User: Which surface does this nanobody cover on its target, an eL8/eL30/eS12/Gadd45 ribosomal protein domain from Gemella?

Target: MIKAYNLLGLMQRAGKLITGEDLITKNLKNNKIKLLVIAEDCGMNTKKKLTDKANFYNVQCIEFSTIENISIAIGRDNRVAVGITDDGFIKKFKQLLEEGGKQ

Starting nanobody: QVQLVESGGGMVQPGGSLRLSCAASGFTFYLFSMSWVRRAPGKGPEWVSYISAFSYASLYADSVKGRFTISRDNAKNTLYLQMNSLKPEDTALYYCARAWMGPDNLDYWGQGTQVTVSS

Here is the predicted structure of the unmutated complex.
Amino acid sequence: MIKAYNLLGLMQRAGKLITGEDLITKNLKNNKIKLLVIAEDCGMNTKKKLTDKANFYNVQCIEFSTIENISIAIGRDNRVAVGITDDGFIKKFKQLLEEGGKQ
Amino acid sequence: QVQLVESGGGMVQPGGSLRLSCAASGFTFYLFSMSWVRRAPGKGPEWVSYISAFSYASLYADSVKGRFTISRDNAKNTLYLQMNSLKPEDTALYYCARAWMGPDNLDYWGQGTQVTVSS
């Protein structure tokens, strides 16, 4: 899992993450976000709101980690979700999650 | 195709313990949250417990809180329910169900495993 957090940090530094509910909504609408990652401990109302929006715009969602761990990994506070805009990073991220799931 | 196969049910005396397992196949297990649901004789389905994709969040019905523990092993594609301090009212057919982003959005169910708690 530490490799997945390091990759999130790299995505943020490379300008490939969108965070913040308003910016996520905007960039779901314009098809910039290719994968939405939602913290597993996100509140149920917020999680439903985000997943409904992603489904409406045909963007895949996954659950991963916690608000705290995601926020620390990307150097921000209280981030319930991140949108990934780059397919290459998404492929690597999913590979790391599969490795961690099989551990 | 999605398959969920429960096991570990049986007959046990009040106060006893059982561990249920659910083997998942036909989908990428770690992408999904999971729930246990039970159906007591003559009653409709009752949600029991929920666990998020990487186990960072779990929820329990009040009736089982403190007695039941949900867990998962994503390396083995397996969901578990440890049931302790069993009571006659826990008698039911227990289902493993695939959940999506919360305990109330269930799309695939197993066939269930029977748990019977009686003297």
């Amino acid at each position: 899992m530490i490799k997945a957090y390091n990759l999130l940090g790299l995505m943020q530094r490379a300008g490939k993450l969108i965070t913040g509910e308003d910016l996520i909504t905007k960039n779901l609408k314009n098809n910039k976000i290719k994968l939405l990652v939602i913290a597993e401990d996100c509140g149920m109302n917020t999680k439903k709101k985000l997943t409904d929006k992603a489904n409406f715009y045909n963007v895949q969602c996954i659950e991963f980690s916690t608000i705290e761990n995601i926020s620390i990994a990307i150097g921000r506070d209280n981030r319930v979700a991140v949108g990934i805009t780059d397919d290459g990073f998404i492929k690597k991220f999913k590979q790391l999650l599969e490795e961690g799931g099989k551990q | 195709q999605v398959q969920l196969v429960e096991s570990g049910g049986g007959m046990v005396q009040p106060g006893g313990s059982l561990r249920l397992s659910c083997a998942a196949s036909g989908f990428t297990f770690y992408l999904f949250s999971m729930s246990w649901v039970r159906r007591a004789p003559g009653k409709g389905p009752e949600w029991v417990s929920y666990i998020s994709a990487f186990s960072y969040a779990s929820l329990y019905a009040d009736s089982v809180k403190g007695r039941f523990t949900i867990s998962r092993d994503n390396a083995k594609n397996t969901l578990y329910l440890q049931m302790n301090s069993l009571k006659p009212e826990d008698t039911a057919l227990y289902y493993c169900a695939r959940a999506w982003m919360g305990p109330d959005n269930l799309d695939y169910w197993g066939q269930g495993t029977q748990v019977t708690v009686s003297s």

Model: It covers the target strand from Cys61 to Phe64, the loop residue Glu40, and helices bearing Thr51 and Leu97. Of the nanobody's binding loops, CDR1 lies against target Ile62, Leu97 and Glu98, CDR2 gathers around Glu40 and Glu63, and CDR3 spans the strand and the Thr51 helix. Numbering is sequential along each chain and follows no antibody scheme. All structures and binding effects here are computed, and however plausible, none is measured.

User: What does changing binder serine 33 to glycine do?

Model: Predicted affinity increases, and this variant becomes the incumbent, the design that the next round builds on and is compared with. Both residues only graze target Glu63, so the contacts don't explain the gain.

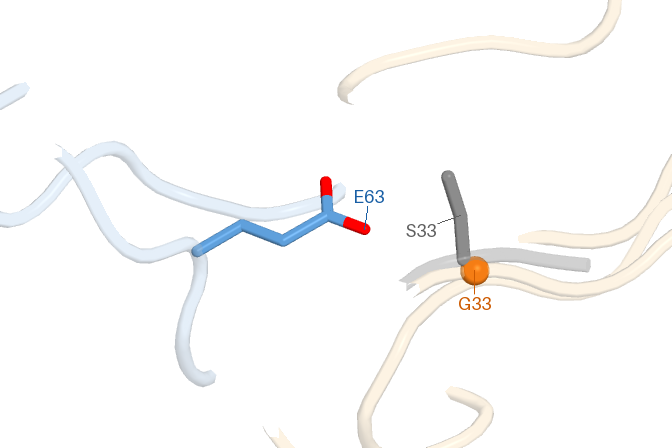
Serine 33 to glycine beside target Glu63, with the old side chain gray, the new residue orange and the target's residues blue. Each close-up shows one of several predicted models, with close polar atoms joined by dashes; only those that persist from model to model count as bonds in the text.

User: How about alanine 53 to aspartate with proline 103 to isoleucine?

Model: The pair scores far below the incumbent and is dropped. Binder Ala53 rests on target Glu63 and makes backbone hydrogen bonds to it and Glu40, while Pro103 in CDR3 lies against target Met44. The variant cannot be placed reliably. An aspartate near two glutamates may be repelled, but losing the rigid proline could also matter.

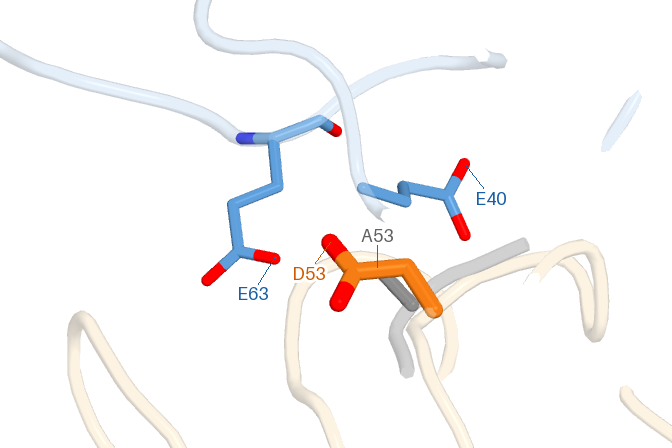
Alanine 53 to aspartate, with target Glu40 and Glu63.

User: And alanine 53 to asparagine alone?

Model: Predicted binding is weaker, so alanine stays. Asparagine still touches target Glu63 and hydrogen-bonds to its backbone, but alanine's own backbone bonds to Glu40 and Glu63 are gone. The larger side chain may shift the loop.

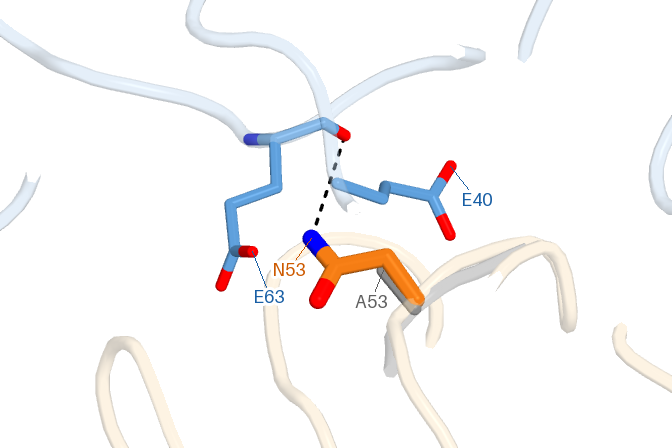
Alanine 53 to asparagine, with target Glu40 and Glu63.

User: What happens with tyrosine 50 to serine?

Model: This replacement is predicted to destabilize the complex and is not kept. Tyr50 in CDR2 hydrogen-bonds to target Glu63, whereas serine, probably too short to reach, makes no lasting contact. Binder Ala53 also loses its backbone bond to target Glu40.

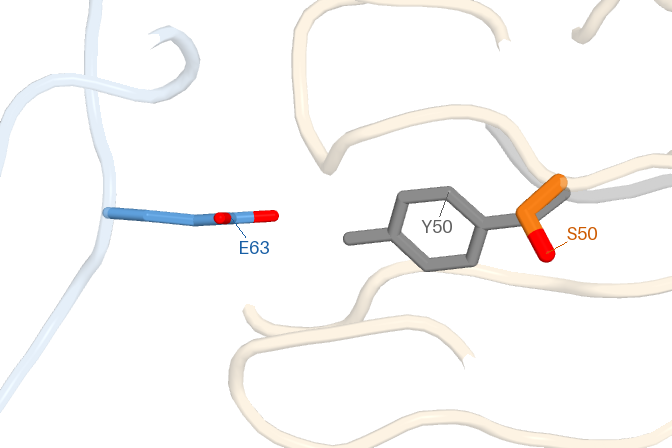
Tyrosine 50 to serine, with target Glu63.

User: What about alanine 53 to serine with alanine 57 to leucine?

Model: Predicted binding is stronger, and both join the incumbent. Ser53 adds a side-chain hydrogen bond to target Glu63 and keeps the backbone bond there, though not the one to Glu40. Leu57, like alanine, merely brushes target Glu40. A small hydroxyl donating to a carboxylate is a plausible source of the gain, but the round doesn't separate the replacements.

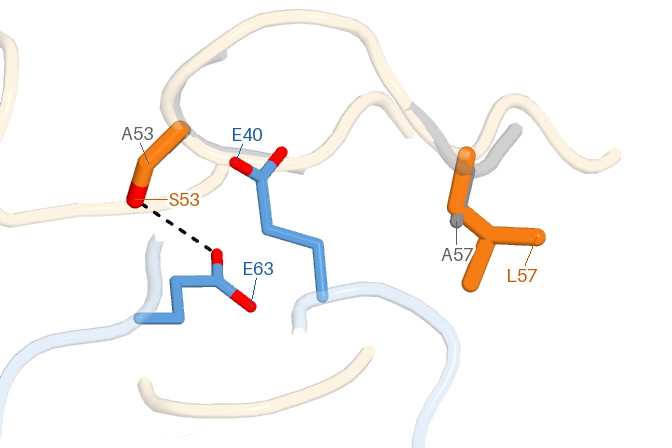
Alanine 53 to serine and alanine 57 to leucine, with target Glu40 and Glu63.

User: Next, tyrosine 30 to isoleucine with leucine 57 to phenylalanine?

Model: Predicted affinity decreases sharply, and neither is kept. Ile30 in CDR1 lies against target Leu97 and Glu98 as tyrosine does, and position 57 still hardly meets target Glu40. Binder Ser55 loses its backbone bond to Glu40, which suggests a disturbed CDR2, although either replacement could be responsible.

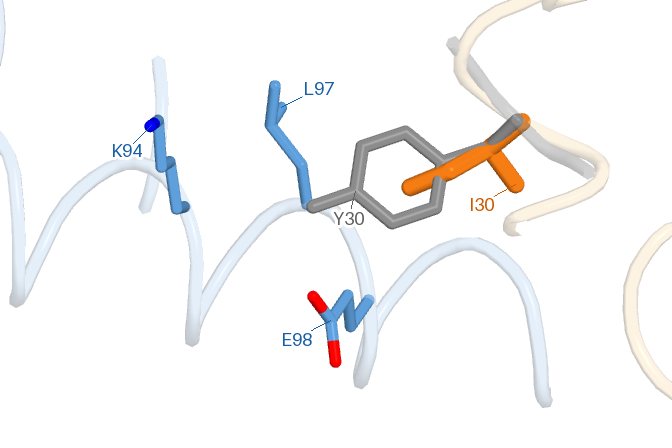
Tyrosine 30 to isoleucine, with target Lys94, Leu97 and Glu98.

User: And tyrosine 30 to valine with tryptophan 100 to glutamate?

Model: This scores below the incumbent, which stands. Val30 only skims target Leu97, Glu98 and Gly101, and Glu100 gives up tryptophan's packing against target Cys61. Binder Met101 gains contact with target Ile38, but Ser53 loses its hold on target Glu63. All three loops shed contacts, so the cause is hard to assign.

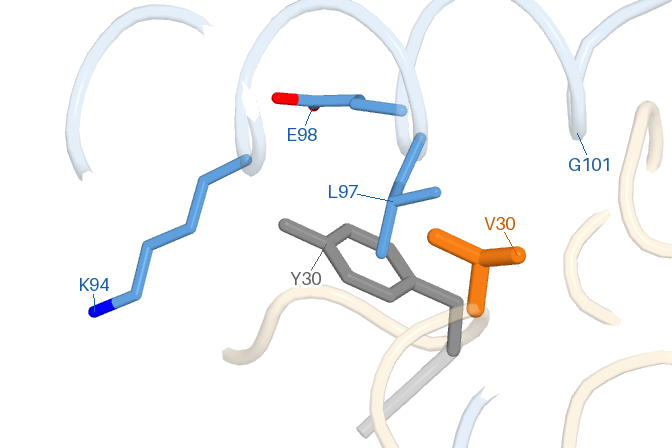
Tyrosine 30 to valine, with target Lys94, Leu97, Glu98 and Gly101.

User: What comes of tyrosine 56 to asparagine with methionine 101 to glutamate?

Model: Predicted binding is much weaker, and the pair is discarded. Binder Tyr56 covers target Glu40, Ser65 and Thr66 and hydrogen-bonds to Tyr5 and Glu40. Binder Met101 nestles among target Lys47, Thr51, Cys61, Ile62 and Glu63. The variant has no trustworthy bound model, but removing a broad ring and putting a charge in methionine's place could both be costly.

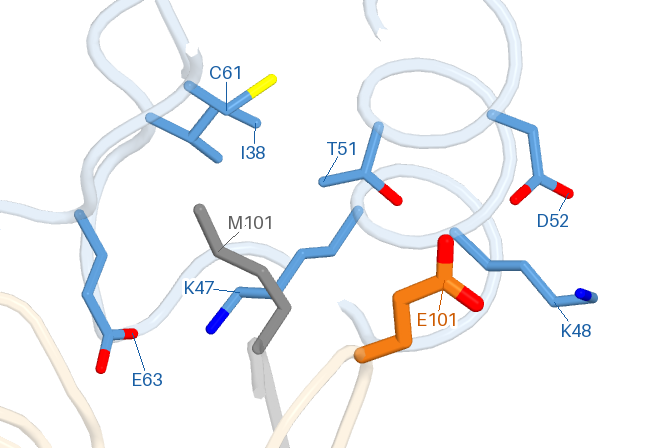
Methionine 101 to glutamate, laid onto the incumbent's pose, with target Ile38, Lys47, Thr51, Cys61 and Glu63.

User: How does tryptophan 100 to tyrosine fare?

Model: Predicted affinity is essentially unchanged, so the incumbent keeps tryptophan. Tyrosine trades contact with target Cys61 for packing against Thr51 and a hydrogen bond to Asn55, while binder Met101 picks up target Ile38. The gains and the loss appear to cancel.

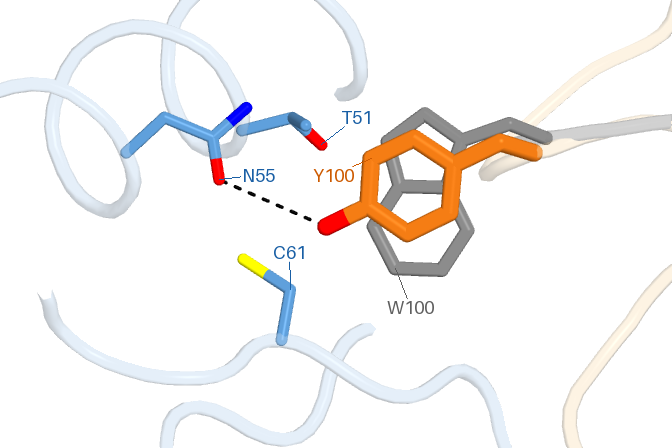
Tryptophan 100 to tyrosine, with target Thr51, Asn55 and Cys61.

User: What about phenylalanine 32 to tyrosine with methionine 101 to tyrosine?

Model: They are predicted to destabilize the complex greatly, and both are dropped. Neither residue at binder position 32 steadily touches the target. Tyr101 meets target Thr51 and hydrogen-bonds to Asn55 but loses methionine's contacts with Lys47 and the strand, and binder Ser53 comes off target Glu63. A rigid ring may fit poorly where a flexible chain lies, though this round doesn't isolate it.

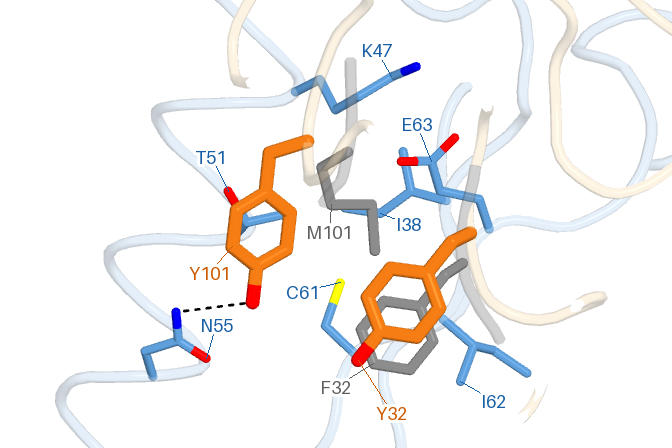
Methionine 101 to tyrosine and phenylalanine 32 to tyrosine, with target Lys47, Thr51, Asn55 and Cys61 through Glu63.

User: And tyrosine 30 to valine by itself?

Model: It scores far below the incumbent and is set aside. Tyrosine's packing against target Leu97 and Glu98 fades to a light touch, and binder Ser53 loses its backbone bond and packing with target Glu63. Binder Trp100 gains target Thr51 and Asn55, and Met101 gains target Ile38. The nanobody seems to settle differently, at a net cost in this design.

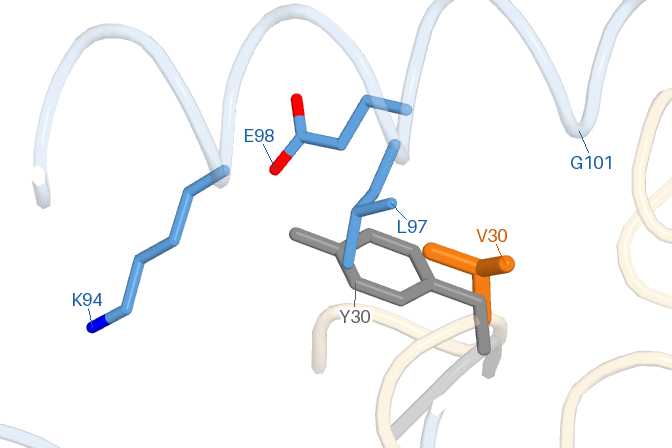
Tyrosine 30 to valine, with target Lys94, Leu97, Glu98 and Gly101.

User: What does tyrosine 30 to methionine do?

Model: Predicted affinity decreases, so tyrosine stays. Methionine reaches the same target residues, Leu97 and Glu98, and the contacts leave the difference unexplained.

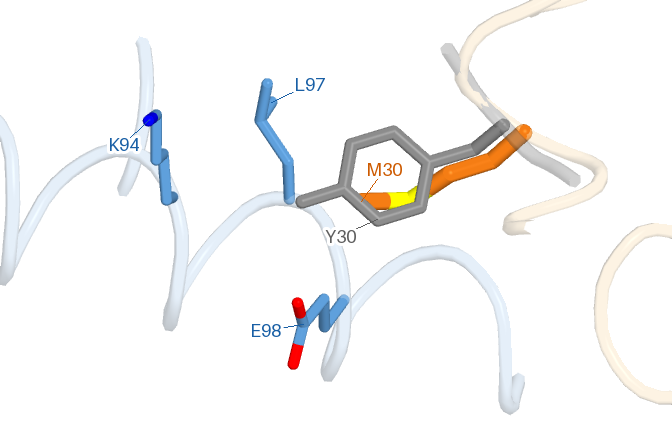
Tyrosine 30 to methionine, with target Lys94, Leu97 and Glu98.

User: How about tyrosine 30 to valine with methionine 101 to tyrosine?

Model: Predicted binding is far weaker, and the incumbent holds. Val30 again scarcely reaches the target helix. Tyr101 lies against target Thr51, Cys61 and Ile62 and bonds to the Cys61 backbone, but lacks methionine's contacts with Lys47 and Glu63. Binder Ser53 also loses Glu63. Valine alone already carries a large penalty here, so tyrosine's share is unclear.

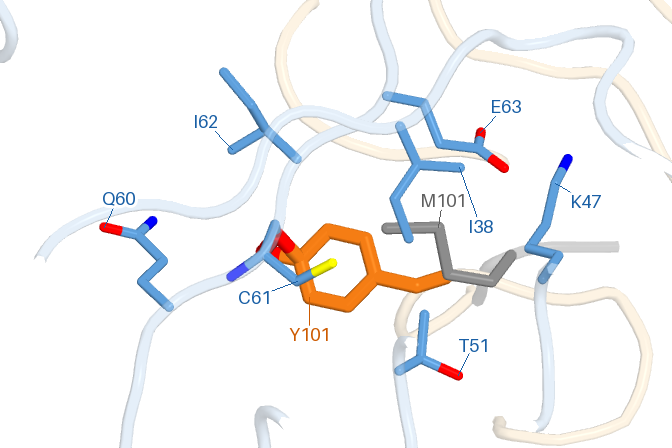
Methionine 101 to tyrosine, with target Ile38, Lys47, Thr51 and Gln60 through Glu63.

User: And tryptophan 100 to tyrosine with glycine 102 to tyrosine?

Model: The pair is predicted to stabilize the complex and is carried forward. Where Gly102 only brushes target Met44, Tyr102 rests on Lys48 and Thr51 and hydrogen-bonds to Asp52. Binder Tyr100 meets target Thr51 and Cys61 and bonds to the Cys61 backbone.

Elsewhere, binder Leu57 gains target Glu40, while Met101 gains target Ile38 and swaps its packing against Lys47 for a backbone bond. Binder Ser53 loses its packing against target Glu63, and Tyr56 its bond to target Tyr5. Since Tyr100 alone makes little difference, the gain probably comes from Tyr102 covering more of the helix, by itself or with its neighbor.

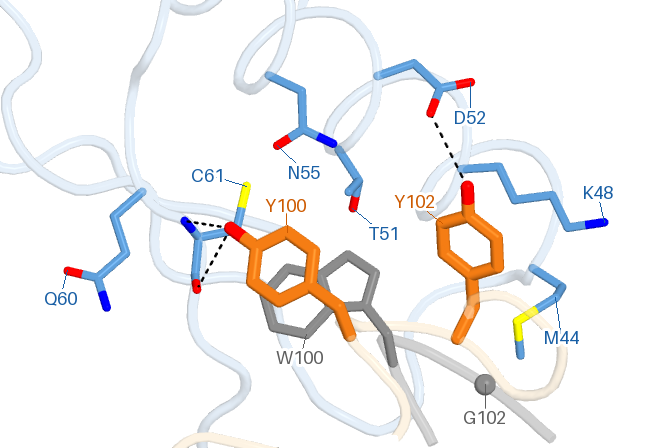
Tryptophan 100 to tyrosine and glycine 102 to tyrosine, with target Met44, Lys48, Thr51, Asp52 and Cys61.

User: What does tyrosine 30 to valine do in this incumbent?

Model: Predicted affinity increases, and valine is kept. Tyr30 here touches target Leu97 and Glu98 and bonds to the Lys94 backbone, while Val30 retains only Leu97. Binder Thr28 now meets target Glu98, and framework Ala75 forms a backbone-to-backbone bond with target Gly101, though Leu57 loses its packing against target Glu40. The same replacement carries a large penalty with the earlier CDR3, so the altered loop may seat the nanobody in a way that suits a smaller residue.

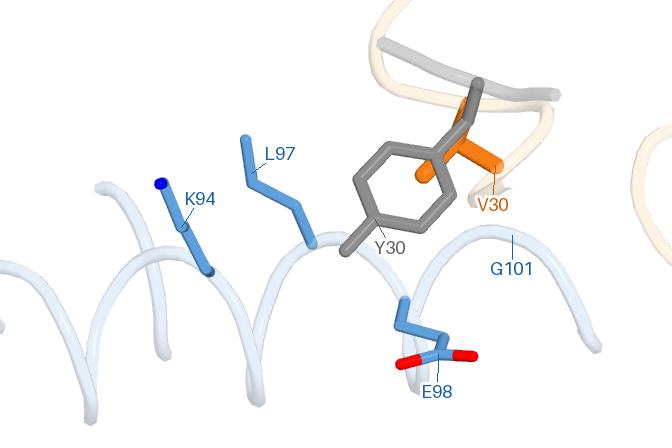
Tyrosine 30 to valine, with target Lys94, Leu97, Glu98 and Gly101.

User: What about serine 53 to tyrosine?

Model: Predicted affinity decreases steeply, so serine stays. Tyrosine presses against target Ile62 and Glu63 and keeps the backbone bond to Glu63, but the side-chain bond disappears. Binder Val30, Leu31 and Ala75 lose their respective contacts with target Leu97, Ile62 and Gly101, as though the bulky ring props the interface open.

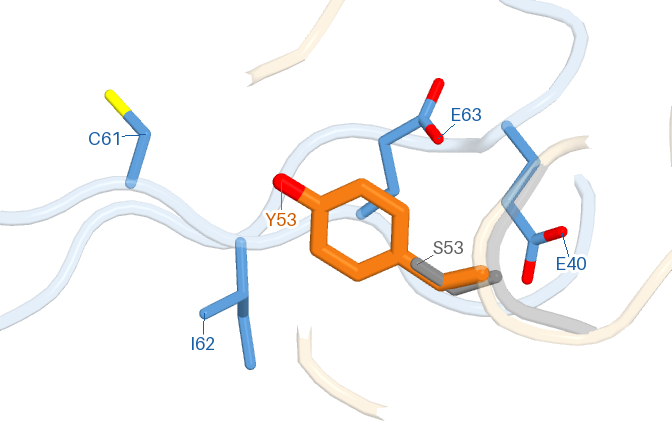
Serine 53 to tyrosine, with target Glu40, Cys61, Ile62 and Glu63.

User: And serine 52 to lysine?

Model: This scores below the incumbent and is not kept. Ser52 touches and hydrogen-bonds to target Glu40. Lysine still touches Glu40, bonds to its backbone and forms a salt bridge with Glu63, but it approaches the like charge of target Lys47. Binder Tyr50 loses its bond to Glu63, and binder Tyr56 comes off Glu40. The salt bridge apparently cannot repay those costs.

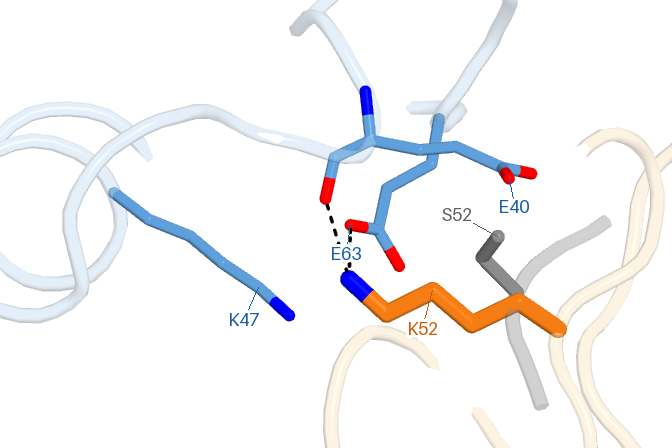
Serine 52 to lysine, with target Glu40, Lys47 and Glu63.

User: Which design ranks highest overall?

Model: The incumbent with Val30, Gly33, Ser53, Leu57, Tyr100 and Tyr102. It scores far above the start, and its interface is predicted with confidence.

Final nanobody: QVQLVESGGGMVQPGGSLRLSCAASGFTFVLFGMSWVRRAPGKGPEWVSYISSFSYLSLYADSVKGRFTISRDNAKNTLYLQMNSLKPEDTALYYCARAYMYPDNLDYWGQGTQVTVSS

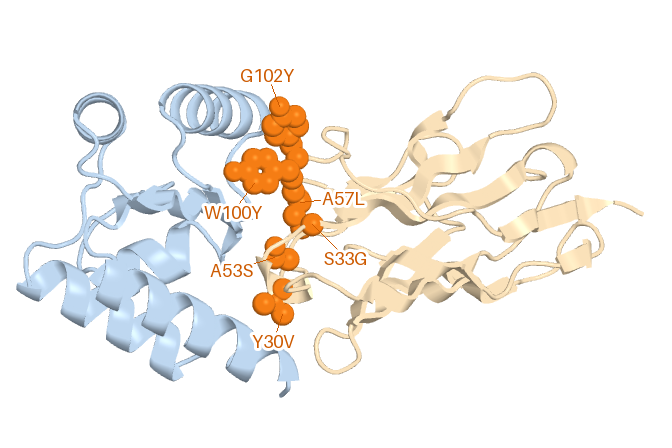
The whole final complex, with the target pale blue, the binder pale orange and the side chains that differ from the start as orange spheres.

User: What does this target want from a binder?

Model: The predictions favor neutral hydrogen-bond donors facing target Glu40 and Glu63: a long-reaching Tyr50, small serines at 52 and 53, and the CDR2 backbone, with Phe54 and Tyr56 supplying aromatic packing. In CDR3 they favor a flexible, nonpolar Met101 between the target's strand and helix, flanked by Tyr100 at target Cys61 and Tyr102, which ends up against target Met44, Lys48 and Thr51. In CDR1, Leu31 covers target Ile62 and glycine is preferred to serine at 33. Position 30 packs against target Leu97, with valine preferred only alongside the two CDR3 tyrosines.

The predictions disfavor larger residues at 53, serine at 50 and lysine at 52. Glutamate or tyrosine at 101 also looks risky, although both appear only in paired replacements.